The starting design is a 92-residue minibinder against a NUDIX domain-containing protein from Streptosporangiales. It lays a phenylalanine-rich loop and strand across one part of the target and rests three helices on the adjoining surface.

Target sequence: MPVAVIERRPGSSNVGFVNVTPIWRPTARILVADPRQRVLLFSARESDGERWWFTPGGGVHPGETVRAAAVRELFEETGFAATETALGPVVATSMSRWRAAEEGKLFLGVHSFFFLRVPGTAIDTDGQQDLERSMITGHRWWTVRELRTATERVAPSGLAGLVERLLRGDIPASPVRLARRR

Starting binder: MSFDDFFFFFEDEDEEDFTPLEKKLYKILTNDLKAEDITWDDIFDLFAKALDPEELRSRIKDLEKRKDTDDNPEELQRRINRLKEILKEKEK

Modelled complex:
Amino acid sequence: MPVAVIERRPGSSNVGFVNVTPIWRPTARILVADPRQRVLLFSARESDGERWWFTPGGGVHPGETVRAAAVRELFEETGFAATETALGPVVATSMSRWRAAEEGKLFLGVHSFFFLRVPGTAIDTDGQQDLERSMITGHRWWTVRELRTATERVAPSGLAGLVERLLRGDIPASPVRLARRR
Amino acid sequence: MSFDDFFFFFEDEDEEDFTPLEKKLYKILTNDLKAEDITWDDIFDLFAKALDPEELRSRIKDLEKRKDTDDNPEELQRRINRLKEILKEKEK
């Protein structure tokens, strides 16, 4: 009988990922800043009851560019209209994996982030699809300080430092890779 | 935003949790390539061509199993067909 303590590591779910090829899911995300130097996040509740905050955005459609998807998702979720040019360059990327509730649906997400300043805080959620309306529990405009001290889960990791840089007008020459340890 | 998108923020983002292939695919997307200005179809091809034949066969098999439950089975079949084309070219 082994005497070693068997401990489940928090946040680790790698066992299932090694055995299943993930579905690739590129997404377009938008860091939307208001005139008061805050960024917009939506919240949703996972099936286990945890609440999560995340940027506007979503999956890229077939035949669509990531930039076109960003414009489309921004309008659908917030009502903000932007041109592809107004989004500027991709400022950050991240990668995440997730498993749907049913076995065998493993996704690998590669996320591209744009940065956009908007003139106000009024959003229009009428363009959200019915599923989004049932899953999204709210929205909030977050300061850098709030992002840095958040006790709730915020995706992606590393958002506070990136947003602080962008709000100063410091646009990266190449996209920043967002990772938990950076 | 689709149903599948609501689950992606529940998983790990640590580089140590990703396989060597996943890190390779991430580098392809984030290399000097301006991925925001090419289509998802072009990105898919870049990722698929980075797989060896055994990885392609495994991916095709996995995707075939998912057709009956996928929300967009026509798109899934199109992806499967493209992987089979790439596999055939690699085995010439």

The binder's N-terminal stretch reaches target Arg25, Phe54 and Trp98. Its first helix covers target Thr93 to Arg97, and its other helices gather around target Thr21 and Trp24. All structures and binding changes here are computed, not measured. Below, residues belong to the binder unless labelled as the target's.

## Position 18

The first mutant has leucine in place of Phe18, a loop residue lying against target Met95, Ser96, Arg97 and Leu108. It is predicted to be a weaker binder than the starting design. Leucine keeps only target Met95, so it probably lacks the breadth to cover this patch.

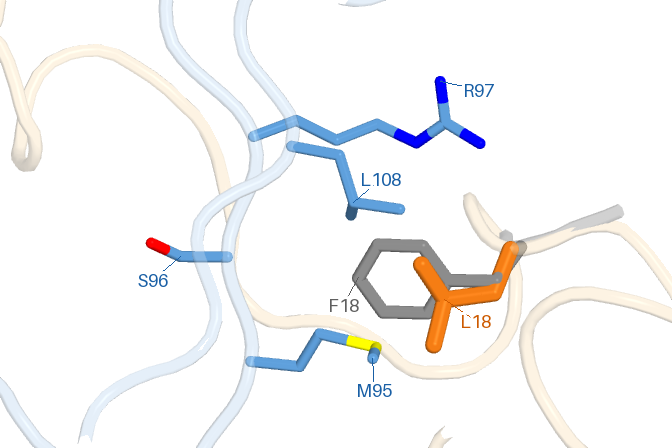
Leucine (orange) in place of Phe18 (gray), with target Met95, Ser96, Arg97 and Leu108 in blue. Throughout, dashed lines are the polar contacts of just the one model drawn; the text counts only contacts that most of the models share.

## Positions 15, 47 and 59

Tyrosine goes in place of Glu15, isoleucine in place of Phe47 and histidine in place of Arg59. Loop residue Glu15 has no steady partner. Phe47 (second helix) and Arg59 (third helix) both touch target Trp24, and Arg59 also hydrogen-bonds to the backbone of target Pro22.

Owing to these replacements, the modelled complex weakens greatly. No reliable pose emerges, so lost packing around target Trp24 is only a possible cause.

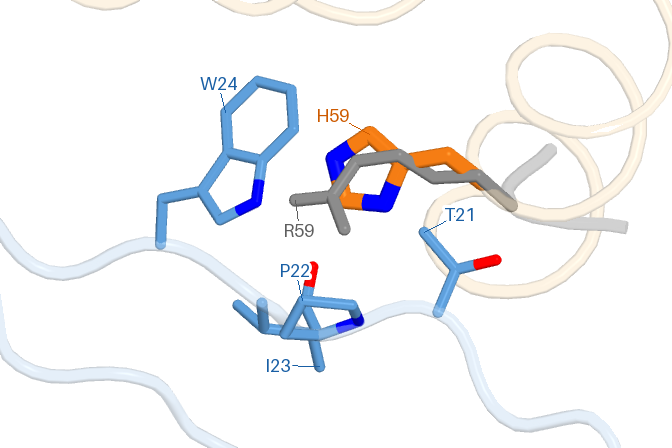
Histidine in place of Arg59, with target Thr21 through Trp24.

## Positions 3 and 36

This mutant has valine in place of Phe3 and phenylalanine in place of Glu36, both in loops. Phe3 touches target Leu131, while Glu36 forms a salt bridge and a backbone hydrogen bond with target Arg67.

Predicted binding suffers badly, and the binder cannot be placed with confidence. Removing the acid beside an arginine may contribute, as may shrinking Phe3.

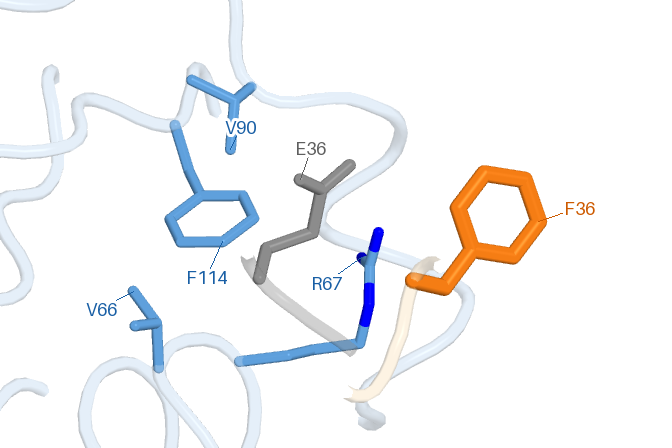
Phenylalanine in place of Glu36, overlaid on the earlier pose, with target Val66, Arg67, Val90 and Phe114.

## Positions 8 and 44

Here tyrosine stands in place of Phe8, a loop residue touching target Arg29, Trp98 and His111, and methionine in place of Phe44, which meets target Trp24 from the second helix.

With both applied, binding is expected to stay about the same. Tyr8 keeps its neighbours and adds a backbone hydrogen bond to target Ser96, and Met44 reaches target Trp24 and Pro26. Both seem to preserve the packing, but neither is carried forward.

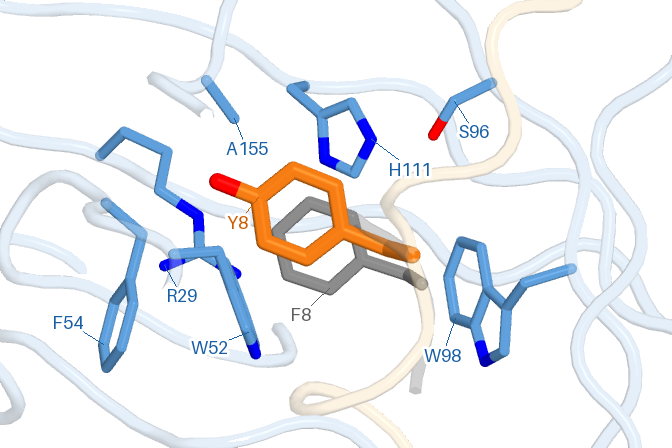
Tyrosine in place of Phe8, with target residues including Arg29, Ser96, Trp98 and His111.

## Positions 10 and 36

Aspartate goes in place of Phe10, a strand residue against target Glu46 and Trp52, and proline in place of Glu36, the partner of target Arg67.

The thing to know about this pair is that it weakens the predicted interaction. Asp10 only grazes the target, and Pro36 keeps a backbone hydrogen bond to target Arg67 without the salt bridge. Either the missing ring or the missing charge pair could be responsible.

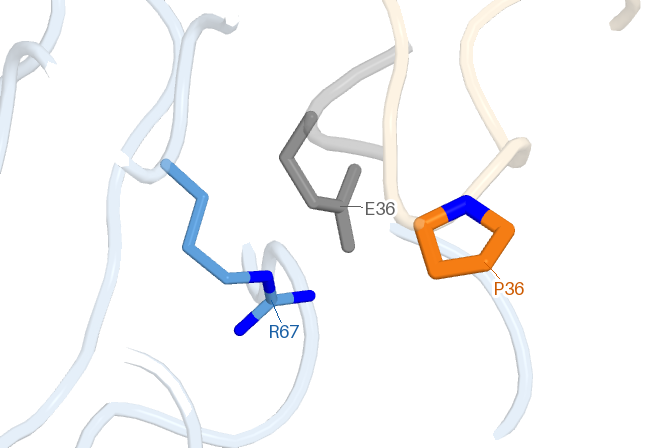
Proline in place of Glu36 beside target Arg67, with the old binder overlaid on the new pose.

## Positions 5, 15 and 22

This mutant has asparagine in place of Asp5, lysine in place of Glu15 and glutamine in place of Glu22. Asp5 (loop) and Glu22 (first helix) form salt bridges with target Arg25 and Arg97 respectively, while Glu15 has no lasting contact.

Built from the starting design, it is predicted to be a far weaker binder. There is no dependable pose, but removing acids plausibly suits this arginine-rich surface poorly.

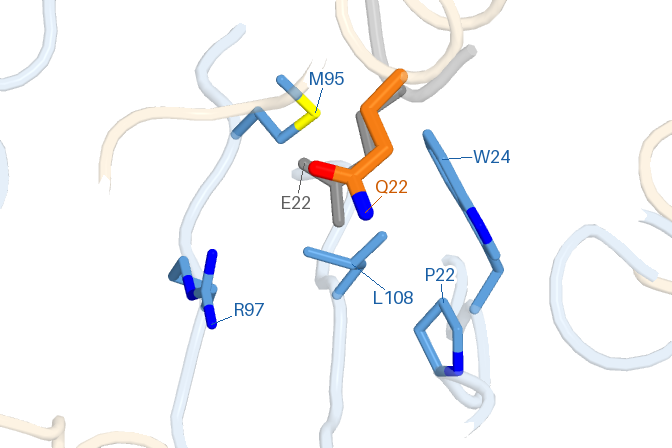
Glutamine in place of Glu22, with target residues including Met95, Arg97 and Leu108.

## Positions 11, 27 and 40

Tyrosine goes in place of Glu11, aspartate in place of Lys27 and valine in place of Trp40. Glu11, on the strand, lies against target Arg97 and Trp98. Lys27, on the first helix, has no steady partner, and Trp40, on the second, covers target Trp24, Pro26, His61 and Pro62.

Owing to these replacements, the modelled complex strengthens, and this becomes the best design so far. In a shifted pose, Tyr11 meets target Ser96, Trp98, Arg153 and Ala155, Asp27 forms a salt bridge with target Arg177, and Val40 sits against target Pro26 and Val60. Phe9 also gains a backbone pairing with target Arg99. The charge reversal and new ring may both help, though neither is tested alone.

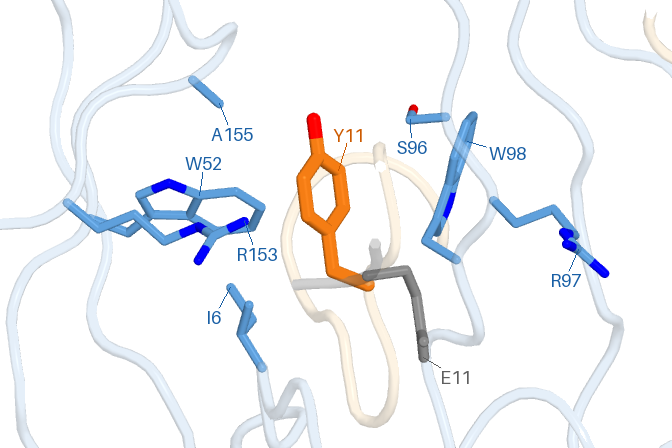
Tyrosine in place of Glu11, with target residues including Ser96, Trp98, Arg153 and Ala155.

## Positions 15, 44 and 66

Next come isoleucine in place of Glu15, alanine in place of Phe44 and lysine in place of Arg66. Glu15 now brushes target Arg177, Ala179 and Arg180, Phe44 covers target Trp24 and Pro26, and Arg66 (third helix) hydrogen-bonds to the backbone of target Thr21.

Against the best design so far, computed binding suffers severely. No trustworthy pose shows why, although alanine could leave a gap where the ring sits.

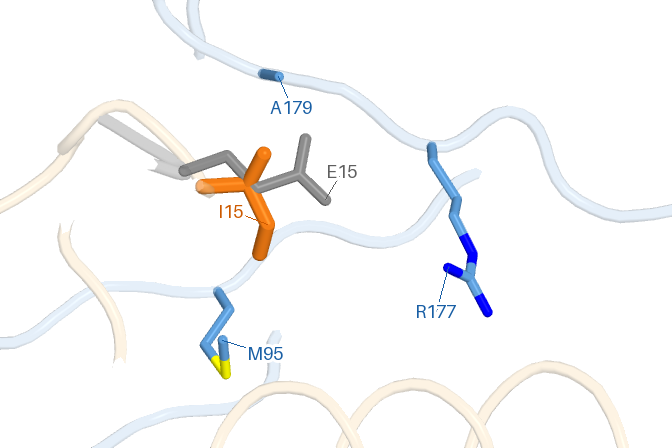
Isoleucine in place of Glu15, with target Met95, Arg177 and Ala179.

## Position 18 again

This mutant has tyrosine in place of Phe18, which still spans target Met95 to Arg97 and Leu108.

With it applied, binding is expected to be reduced. Tyr18 touches only target Met95, hydrogen-bonding to its backbone. The pose shifts, and Phe9 loses its pairing with target Arg99. The site apparently accommodates a plain ring better than one bearing a hydroxyl.

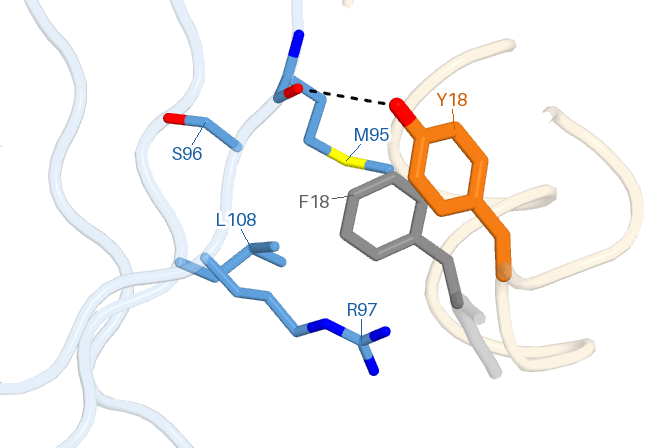
Tyrosine in place of Phe18, with target Met95, Ser96, Arg97 and Leu108.

## Positions 22 and 59

Arginine goes in place of Glu22, the partner of target Arg97, and glutamine in place of Arg59, which contacts target Thr21, Pro22 and Trp24.

The main point is that this pair greatly weakens the predicted interaction. The pose is unresolved, but turning a salt bridge into two facing arginines is a likely contributor.

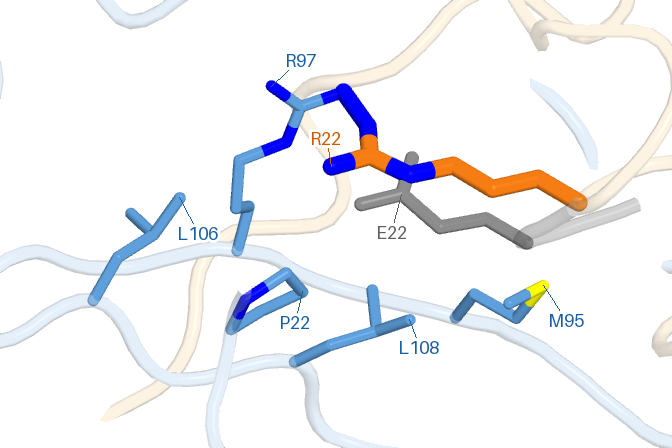
Arginine in place of Glu22, with target residues including Met95, Arg97 and Leu108.

## Position 29

This mutant has phenylalanine in place of Leu29, which touches target Val110 from the first helix.

Built from the best design so far, it is predicted to be the stronger binder and is carried forward. Phe29 reaches target Thr93 and His111 as well as Val110, probably filling space that leucine leaves open. Nearby, Ile38 gains a backbone pairing with target Val66 as Glu36 loses its own with target Arg67.

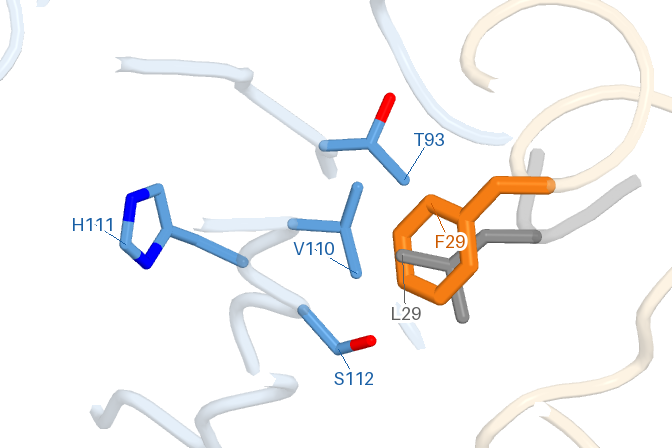
Phenylalanine in place of Leu29, with target Thr93, Val110, His111 and Ser112.

## Position 43

Tyrosine goes in place of Ile43, a second-helix residue resting on target Pro26.

Owing to this replacement, the modelled complex weakens. Tyr43 finds no steady contact, and Phe29 loses target Thr93 and His111. The larger side chain may fit poorly and unsettle the neighbouring packing.

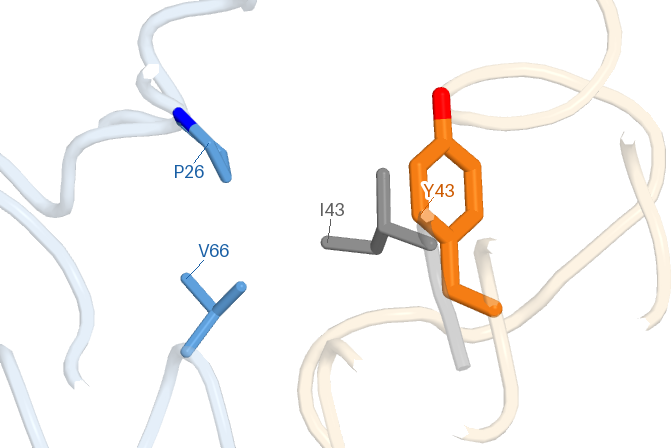
Tyrosine in place of Ile43, with target Pro26 and Val66.

## Positions 9, 26 and 36

This mutant has tyrosine in place of Phe9, and glutamine in place of both Tyr26 and Glu36. Phe9 lies along target Ala100 to Glu102, and Glu36 pairs with target Arg67. Tyr26, on the first helix, hydrogen-bonds to target Thr93 and touches target Ser94, Met95 and Arg177.

Predicted binding suffers greatly. Tyr9 keeps the old contacts, but Gln26 retains only target Met95, and Gln36 stays against target Arg67 without a salt bridge. The glutamines are therefore the likelier causes.

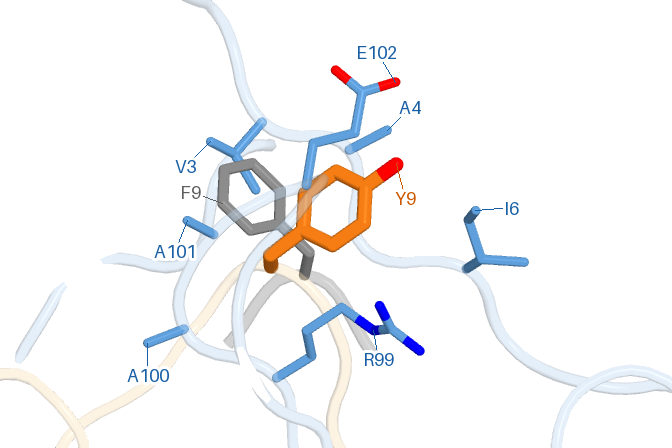
Tyrosine in place of Phe9, with target residues including Arg99 through Glu102.

## Positions 18, 59 and 66

Isoleucine goes in place of Phe18, proline in place of Arg59 and serine in place of Arg66. Phe18 now touches target Met95 and Arg97, and the arginines hydrogen-bond to the target backbone at Pro22 and Thr21 respectively.

With these applied, binding is expected to be sharply reduced. In a shifted pose, Ile18 keeps only target Met95, Pro59 only target Thr21, and Ser66 just skims target Lys105. The lost contacts probably add up, and proline may also distort the third helix.

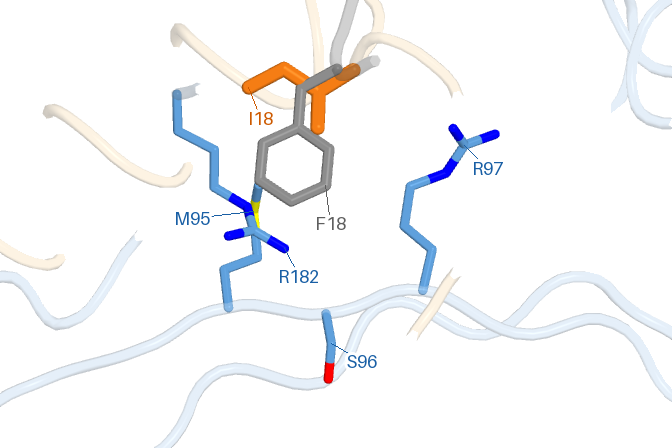
Isoleucine in place of Phe18, with target Met95, Ser96, Arg97 and Arg182.

## Positions 1 and 9

This mutant has lysine in place of Met1, which touches target Phe54, Glu77 and Glu132, and valine in place of Phe9, whose backbone pairs with target Arg99.

The thing to know is that the predicted interaction stays about the same, so neither is kept. Lys1 forms salt bridges with both target glutamates, perhaps offsetting lost packing. Val9 keeps the backbone pairing, which evidently needs no ring.

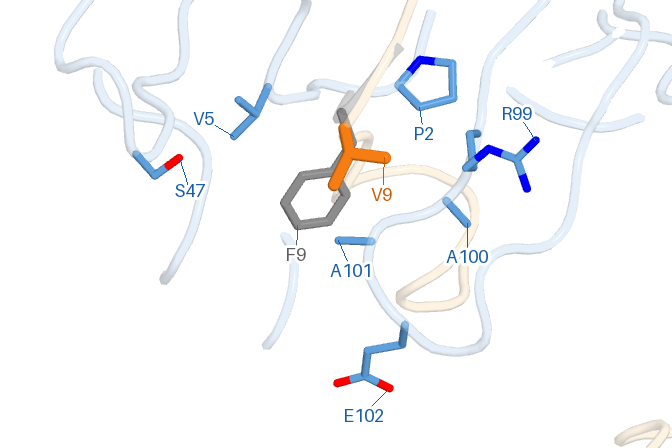
Valine in place of Phe9, with target residues including Ser47 and Arg99 through Glu102.

## Position 51

Methionine goes in place of Leu51, a loop residue against target Trp24.

The mutant is predicted to be neither stronger nor weaker than the best design so far and is set aside. Met51 touches the same tryptophan, suggesting that either hydrophobic side chain serves.

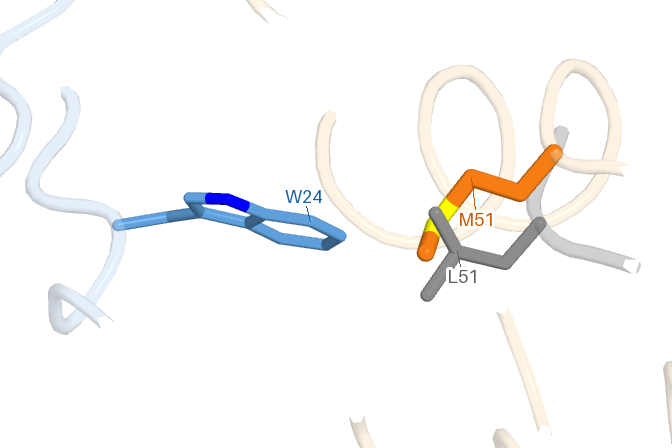
Methionine in place of Leu51, with target Trp24.

## Positions 6 and 14

This mutant has leucine in place of Phe6 and asparagine in place of Asp14, both in loops. Phe6 lies against target Glu132, Met135 and Ile136, while Asp14 only brushes target Arg180 and Arg181.

Owing to this pair, the modelled complex strengthens, and both are kept. Leu6 touches only target Met135, and Asn14 has no steady partner, so their own contacts do not explain the gain. The loop may settle differently, since Asp5 now meets target Gly58 and Phe8 meets target Arg45, although Asp5 also nears the like charge of target Glu73.

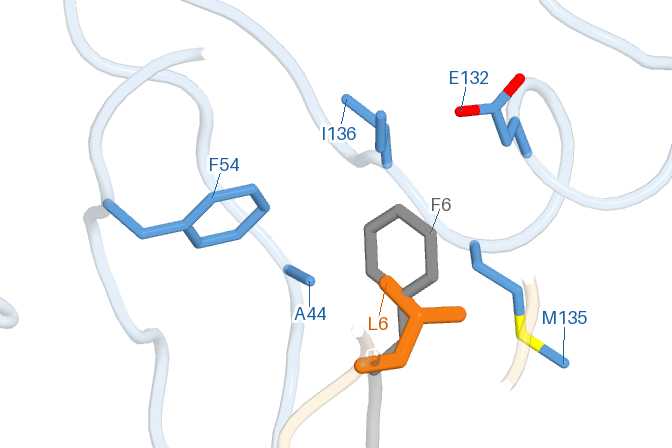
Leucine in place of Phe6, with target residues including Phe54, Glu132, Met135 and Ile136.

## What the target wants

The best design overall: MSFDDLFFFFYDENEEDFTPLEKKLYDIFTNDLKAEDITVDDIFDLFAKALDPEELRSRIKDLEKRKDTDDNPEELQRRINRLKEILKEKEK

It carries Leu6, Tyr11, Asn14, Asp27, Phe29 and Val40. It is predicted to bind far better than the start, with a confidently modelled interface.

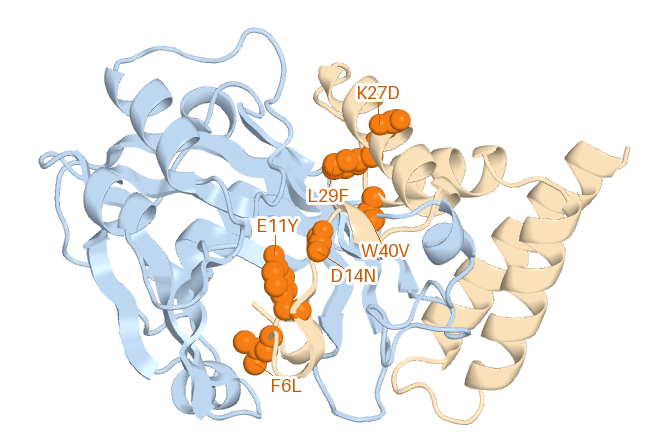
The final complex, with the target pale blue, the binder pale orange and side chains that differ from the start as orange spheres.

The predictions most clearly favor well-fitted hydrophobic side chains: phenylalanine at 18 against target Met95 to Arg97, phenylalanine at 29 against target Thr93, Val110 and His111, and isoleucine at 43 against target Pro26. Single replacements support all three.

With less certainty, because the evidence comes from combined replacements, they favor acids at 5, 22, 27 and 36, facing target Arg25, Arg97, Arg177 and Arg67 respectively. The same caution applies to tyrosines at 11 and 26, arginines at 59 and 66 bonding to the target backbone, and bulky hydrophobic residues at 44 and 47 around target Trp24. Positions 1, 8, 9 and 51 appear more tolerant, and 6 and 40 can take smaller aliphatic side chains.

The predictions argue against leucine or tyrosine at 18, tyrosine at 43, and combinations that strip the acids facing target arginines or remove the third helix's hydrogen bonds to the target backbone.